User: Which surface of the target, a plant PH domain-containing protein, does this minibinder cover?

Target: MASLWRAATTALTQTQTTQTDCDGVEFWSNPERTGWLMKQGEYIKTWRRRWFVLKQGKLFWFKDSTVTRESKPRGVIPVATCLTVKGAEDVLNKQHAFELSTRTETMYFIADSEKEKEDWINSIGRSIVQHSRSVTDSEIVDYDNKR

Starting binder: MLIIEAYLNKEYGVVVLHIRYADGSSSGHQWVVIFLEDGLRLPINVRSSFSKEELEIIKKVAKEAIKKFKKSQ

The two are predicted to dock like this:
């Protein structure tokens, strides 16, 4: 039952941090969300400004915002490998910071504003819901009404 | 006050929780994936974001979502 996430976790987690596996995704056209974020480096914890593109269940990043069919992503992560996307301001002691966690690693980002941070968290979250498969139900529960 | 939305992915055996505060505070805002084959396990970074009382509410919602998933099999 969990074959998609296992395949992504086992085979591609390492690839996603170093490779440009696009799986035919046309990241240059009609992206779901784009924008600049600071991304922390994998080995050396420096911050680099990267152009991010969310499309078709994958998050791509590039050195500059002029993205064409010929562009080479600096990295790719399928949202299906992600376990959490959440704020990370207290972890990093930096405003507008958020994180994306998989089973094996956590990636850190800094947005330009609180609104951009919240929008990225939600865009990635919705992509996780959509691309981890068709959702058959959704449910809202508010227990504070009873307290 | 927490607002928790649960999304079920029956094909992959996944529940996704969208957690936030009703007052719009961003402090607890997150999306968390729970794989049903792993049982109900909240990651440490999620558990550290909430009080013990809030965690019990989150776990209750997750259990309800899992229960509905099993009934719709």
């Amino acid at each position: 039952m969990a074959s998609l996430w296992r395949a992504a976790t086992t085979a591609l987690t390492q690839t996603q941090t170093t490779q440009t596996d696009c799986d035919g995704v046309e990241f240059w056209s009609n992206p779901e969300r784009t924008g600049w974020l600071m991304k922390q480096g994998e080995y050396i914890k420096t911050w680099r400004r990267r152009w991010f593109v969310l499309k078709q269940g994958k998050l791509f990043w590039f050195k500059d915002s002029t993205v064409t069919r010929e562009s080479k992503p600096r990295g790719v992560i399928p949202v299906a490998t992600c376990l959490t996307v959440k704020g990370a301001e207290d972890v990093l002691n930096k405003q507008h910071a958020f994180e994306l966690s998989t089973r094996t690693e956590t990636m850190y980002f800094i947005a330009d504003s609180e609104k951009e941070k919240e929008d990225w968290i939600n865009s990635i979250g919705r992509s996780i819901v959509q691309h981890s498969r068709s959702v058959t139900d959704s449910e809202i529960v508010d227990y504070d009404n009873k307290r | 006050m927490l607002i928790i939305e649960a999304y079920l992915n029956k094909e992959y055996g996944v529940v996704v929780l969208h957690i936030r505060y009703a007052d719009g505070s961003s402090s607890g805002h997150q999306w968390v994936v729970i794989f049903l084959e792993d049982g109900l396990r909240l990651p440490i970074n999620v558990r550290s974001s909430f009080s013990k009382e809030e965690l019990e509410i989150i776990k209750k919602v997750a259990k309800e979502a899992i229960k509905k998933f099993k009934k719709s099999q």

Reply: It covers the target's strand from Leu83 to Gly87, the neighboring helix from Glu114 to Val129, and the loop beyond. The binder's third strand pairs with that target strand, backbone to backbone. All structures and outcomes here are computed, not measured.

User: Binder Val33 pairs with target Leu83, while Met1 and Lys60 have no steady contact. Would Met1Asn + Val33Leu + Lys60Tyr strengthen binding?

Reply: No, it is predicted to weaken, so the starting design stays. Leu33 keeps the pairing and the other two remain free, leaving the loss unexplained.

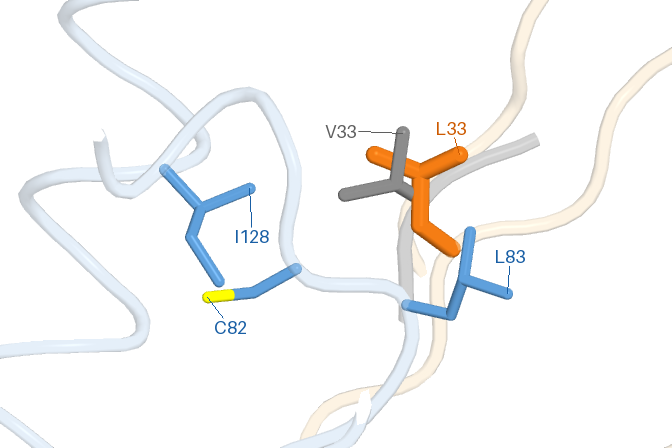
Val33Leu near target Leu83, with the old side chain gray, the new orange and target residues blue. Throughout, dashed lines are the polar contacts of just the one model drawn; some don't hold up in repeat predictions, and the text doesn't count them.

User: Binder Met1, Leu2 and Glu5 make no lasting contact. Is Met1Phe + Leu2His + Glu5Asp bad news?

Reply: Yes, predicted binding is far worse. The binder shifts, losing hydrogen bonds from its His29 to target Asn122 and its Asn45 to target Thr84. Its first strand may be disturbed.

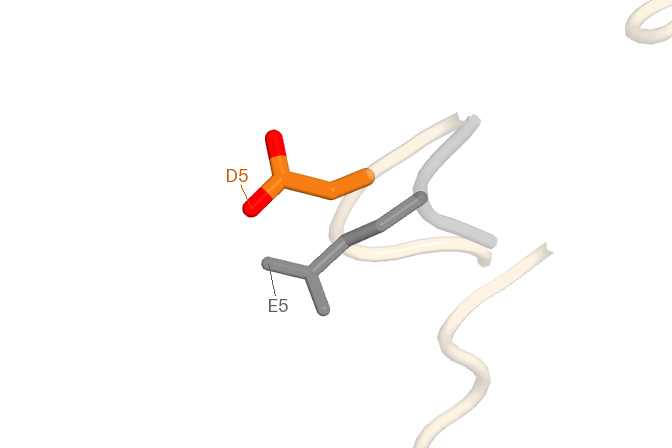
Glu5Asp, with no target residue close enough to draw.

User: Binder Glu11 grazes target Arg133; Met1 and Lys10 are free. Would Met1Arg + Lys10Arg + Glu11Trp make the complex more or less stable?

Reply: About equally stable in the prediction, so it is not kept. Arg1 forms a salt bridge with target Asp142, but such exposed pairs may add little.

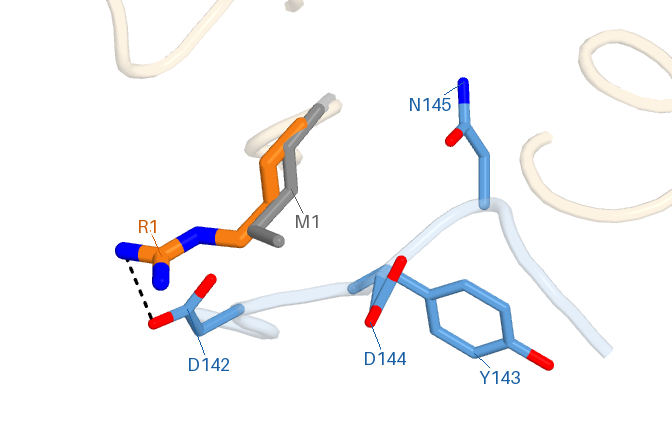
Met1Arg near target Asp142, Tyr143 and Asp144.

User: Binder Lys68 has no steady partner, and Glu11 only that grazing contact. Is Glu11Thr + Lys68Met a help or a hindrance?

Reply: Neither, as modelled. Thr11 hydrogen-bonds to target Ser134 and Met68 meets Val141, but the shifted binder brings its Glu5 near target Asp142, perhaps offsetting any gain.

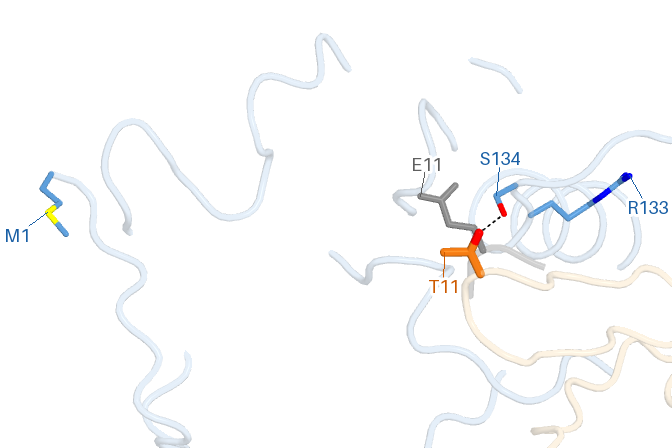
Glu11Thr near target Arg133 and Ser134.

User: Binder Met1, Ala6 and Lys10 all lack steady contacts. Is Met1Glu + Ala6Thr + Lys10Gln an improvement or a regression?

Reply: A predicted improvement, making this the best design so far. The binder shifts, but no new residue engages the target, so the contacts offer no explanation.

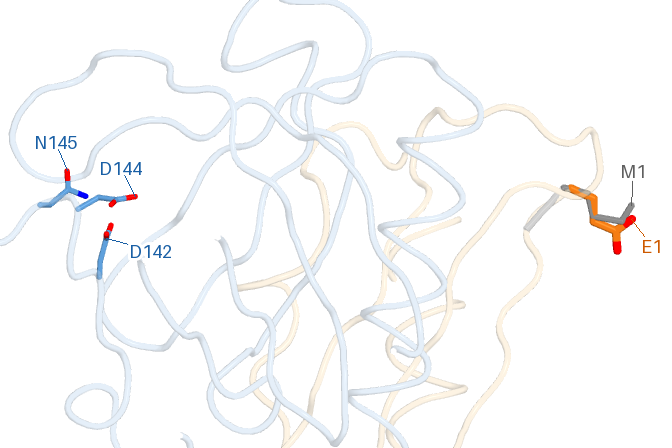
Met1Glu near target Asp142, Asp144 and Asn145.

User: Binder Trp31 pairs with target Val85, lies against the helix from Ile121 to Val129, and hydrogen-bonds to Asn122. Tyr7 touches target Val129; Arg47 is free. Is binding worse after Tyr7Asp + Trp31His + Arg47His?

Reply: Yes, far worse by prediction, with no reliable placement of the binder. Replacing two large aromatics probably leaves the target's hydrophobic surface uncovered.

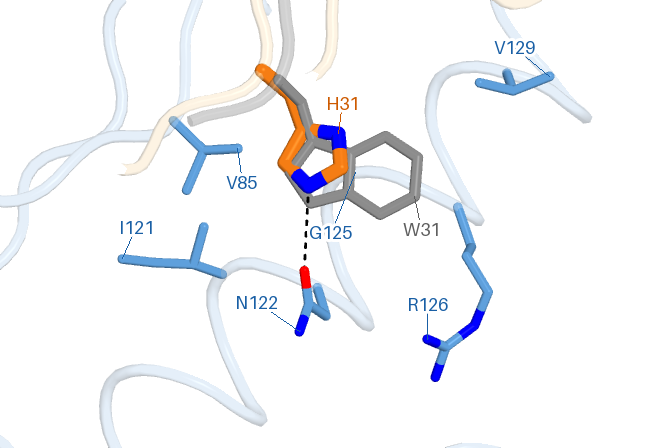
Trp31His near target Val85, Ile121, Asn122 and Val129.

User: Beside Trp31, binder Val32 rests on target Thr84. Would Trp31Leu + Val32Ile strengthen binding?

Reply: No, it is expected to weaken sharply, and no dependable complex emerges. Leucine is hydrophobic but lacks tryptophan's breadth and hydrogen-bond donor, which may matter here.

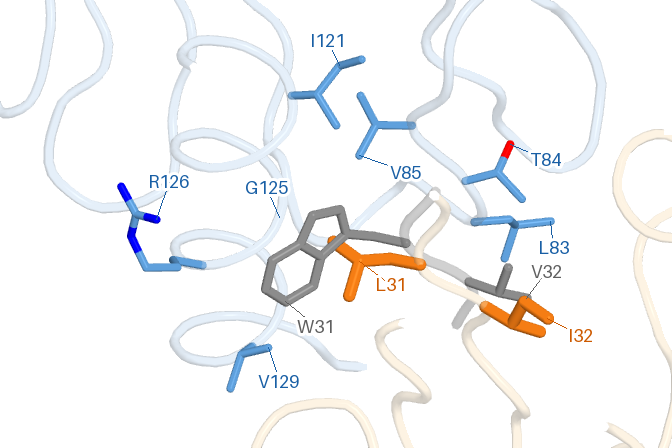
Trp31Leu + Val32Ile near target Thr84, Val85 and Ile121.

User: Binder His29 hydrogen-bonds to target Glu118 and Asn122 and touches Ile121; Gln30 lies against target Lys86. Is His29Asn + Gln30Ile bad news?

Reply: No, the prediction is good news, and this becomes the best design so far. Asn29 keeps both bonds and Ile30 still meets Lys86, though binder His18 loses its bond to target Asn122. Isoleucine may steady the strand, but neither mutation is tested alone.

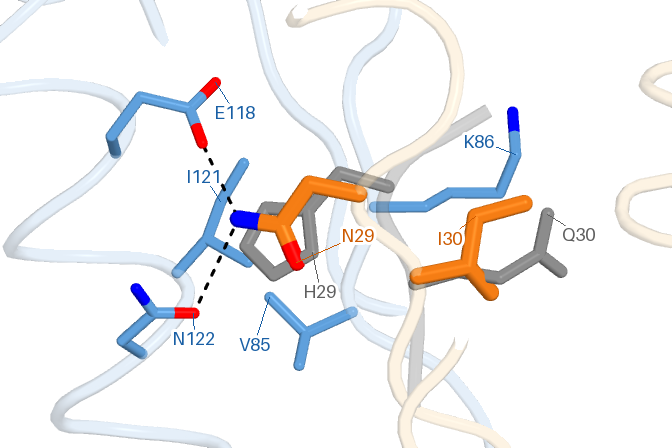
His29Asn + Gln30Ile near target Lys86, Glu118 and Asn122.

User: Binder Ser26 now hydrogen-bonds to target Glu114 and Lys117, and Trp31 still spans strand and helix. Would Ser26Thr + Trp31His make the complex more or less stable?

Reply: Much less stable, as computed. Thr26 loses both bonds. His31 keeps the backbone pairing but touches only target Val85 and Gly125, suggesting its ring is too small.

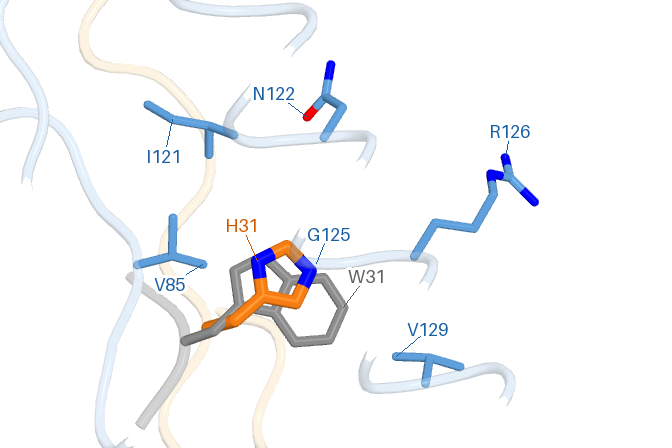
Trp31His near target Val85, Gly125 and Val129.

User: Binder Val14 brushes target Ser132, and Ile57 has no partner there. What is the verdict on Val14Lys + Ile57Val?

Reply: A major predicted hindrance, leaving the binder's position uncertain. Lysine may put charge in a sheltered spot, or the smaller valine may loosen the binder's core.

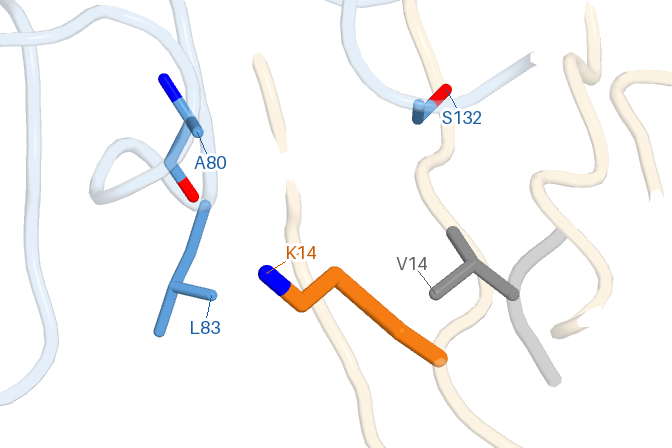
Val14Lys near target Ala80, Leu83 and Ser132.

User: Binder Asn45 hydrogen-bonds to target Thr84, Lys86, Glu99 and Ser101. Val32 touches Thr84; Lys68 is free. Is Val32Ala + Asn45Gln + Lys68Glu an improvement or a regression?

Reply: Neither; it is predicted to perform on par and is set aside. Gln45 merely touches target Thr84 and Ser101, and Ala32 hardly reaches. A new backbone bond between binder Asn29 and target Gly87 may compensate.

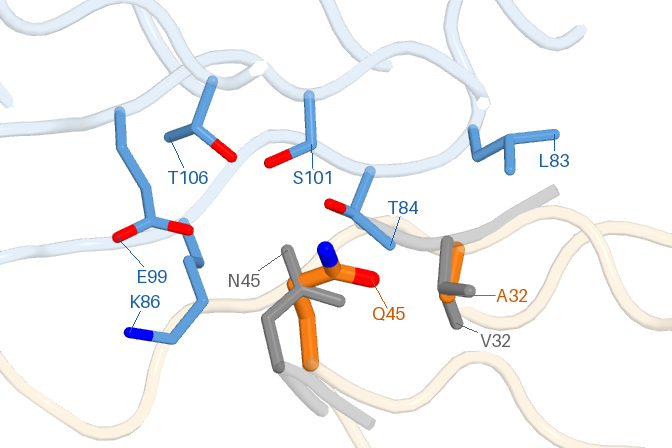
Asn45Gln + Val32Ala near target Thr84, Glu99 and Ser101.

User: Binder Leu2 skims target Tyr143, Ile3 makes no contact, and Ser26 bonds to target Glu114 and Lys117. Is binding worse after Leu2Glu + Ile3Glu + Ser26Lys?

Reply: Yes, much worse in the model, with no trustworthy arrangement. Lysine may fit poorly in serine's place, and two glutamates could destabilize the binder's first strand.

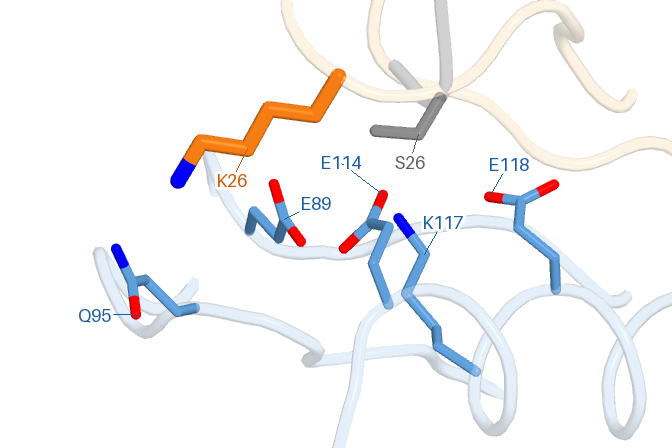
Ser26Lys near target Glu114, Lys117 and Glu118.

User: Binder Ile30 lies on target Lys86, and Asn45 holds its hydrogen-bond network. Would Ile30Trp + Asn45His strengthen binding?

Reply: No, predicted binding weakens. Trp30 still meets Lys86, but His45 only skims target Thr84, Glu99 and Ser101, and binder Ser49 loses its bond to Lys86. Unlike the Gln45 mutant, this one gains no backbone pairing, which may explain the difference.

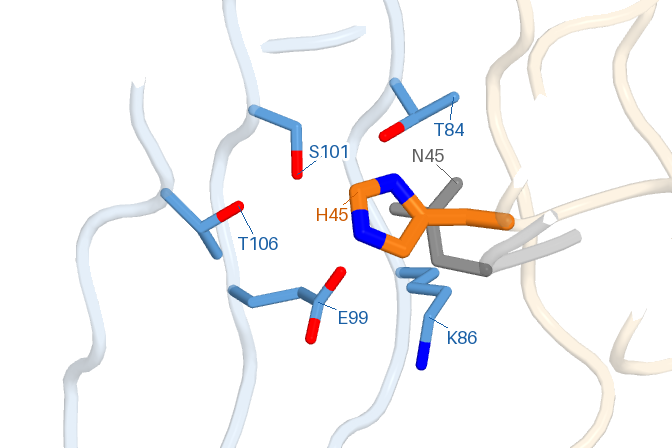
Asn45His near target Thr84, Glu99 and Ser101.

User: Binder Leu8 grazes target Arg133, and Asn45 has the same partners. Is Leu8Lys + Asn45Ser bad news?

Reply: Yes, very bad news for predicted binding; no clear complex forms. Serine may be too short for that network, or lysine may upset the binder's fold.

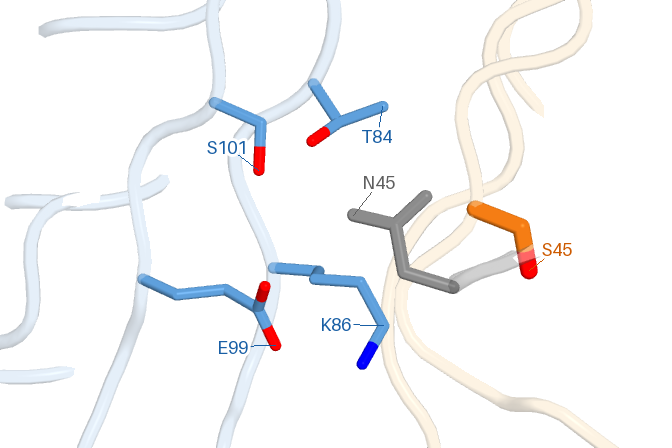
Asn45Ser near target Thr84, Lys86, Glu99 and Ser101.

User: Binder Asn29 bonds to target Glu118 and Asn122, Leu2 skims Tyr143, and Glu5 is free. Would Leu2Gln + Glu5Arg + Asn29Asp make the complex more or less stable?

Reply: Far less stable by prediction, without a reliable placement. Aspartate cannot donate asparagine's hydrogen bond and probably repels Glu118, though the other mutations may contribute.

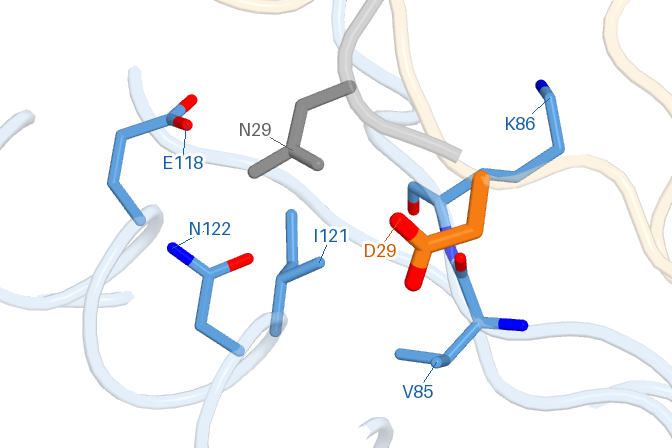
Asn29Asp near target Glu118 and Asn122.

User: Binder Asp38 has no steady contact, and Leu8 just reaches target Arg133. Is Leu8Ile + Asp38Glu a help or a hindrance?

Reply: A predicted help, giving a new best design so far. Glu38 forms a salt bridge with target Arg103, which binder Phe35 now touches too, while Ile8 has no steady contact. Glutamate's extra reach is a plausible cause, though it is not isolated.

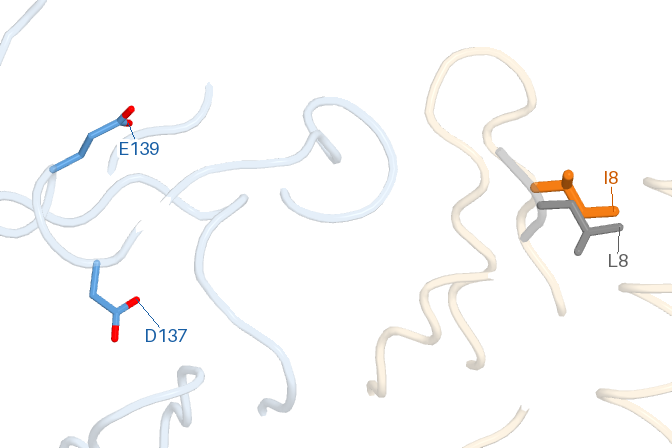
Leu8Ile near target Asp137 and Glu139.

User: Binder Val16 touches target Val129, Asn29 bonds to Glu118 and Asn122, and Trp31 lies along the helix. Is Val16Met + Asn29Trp + Trp31His an improvement or a regression?

Reply: A large predicted regression. Met16 adds target Ile128 and Trp29 meets Ile121 and Asn122, but His31 loses both the helix and its backbone pairing. A tryptophan two positions away apparently cannot substitute.

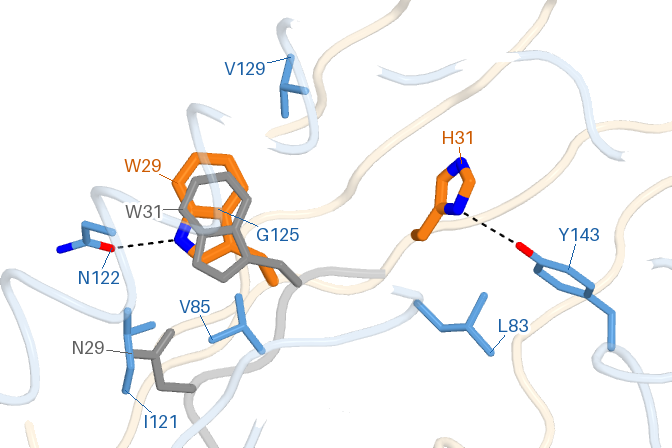
Trp31His + Asn29Trp near target Val85, Ile121 and Asn122.

User: Binder Val33 pairs with target Leu83, and Phe35 touches Leu83 and Arg103. Is binding worse after Val33Leu + Phe35Tyr?

Reply: No, it is modelled as about the same, so the mutant is not adopted. Both residues keep their contacts, suggesting room for similar side chains and that Val33Leu need not have caused the first mutant's loss.

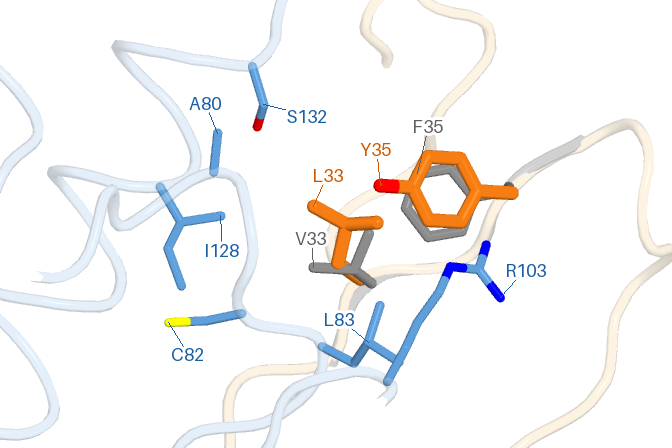
Val33Leu + Phe35Tyr near target Leu83 and Arg103.

User: Binder Asn29 and Trp31 both hydrogen-bond to target Asn122, and Asn29 also to Glu118. Would Asn29Asp + Trp31Phe strengthen binding?

Reply: No, it is predicted to weaken greatly. Phe31 keeps most of the packing but loses target Arg126 and the bond to Asn122. Asp29 loses Glu118, and binder Ser26 its bond to target Glu114. Charge repulsion and the missing indole nitrogen could both contribute.

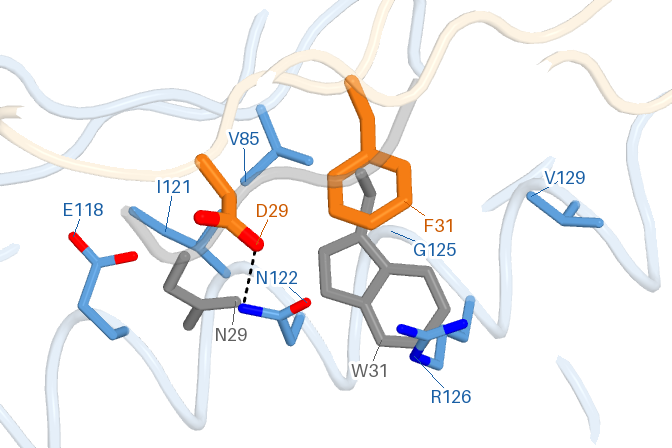
Trp31Phe + Asn29Asp near target Glu118, Asn122 and Arg126.

User: Which design is best overall, and what does this target want?

Reply: The best carries Met1Glu + Ala6Thr + Leu8Ile + Lys10Gln + His29Asn + Gln30Ile + Asp38Glu. It is predicted to bind far better than the start, with a confidently modelled interface.

Final binder: ELIIETYINQEYGVVVLHIRYADGSSSGNIWVVIFLEEGLRLPINVRSSFSKEELEIIKKVAKEAIKKFKKSQ

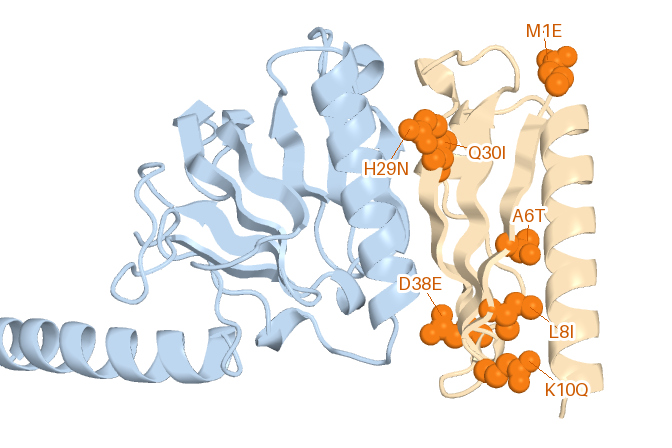
The final complex, with the target pale blue, the binder pale orange and the changed side chains as orange spheres.

The predictions favor a binder strand pairing with target Leu83 and Val85, with tryptophan at binder position 31 covering the helix and bonding to Asn122. Every mutant replacing it fares far worse, although each carries other mutations too. Nonpolar side chains at binder positions 30, 33 and 35 suit target Lys86 and Leu83, while Tyr7 and Val16 cover target Val129.

Around this center, they favor binder Ser26 by target Glu114, neutral Asn29 by Glu118 and Asn122, Glu38 reaching Arg103, and an amide at binder position 45 by Thr84 and Ser101. They argue against shrinking Trp31, placing an acid at position 29, or putting charge at the binder's hydrophobic strand positions. Extra contacts with the target's tail bring no predicted gain.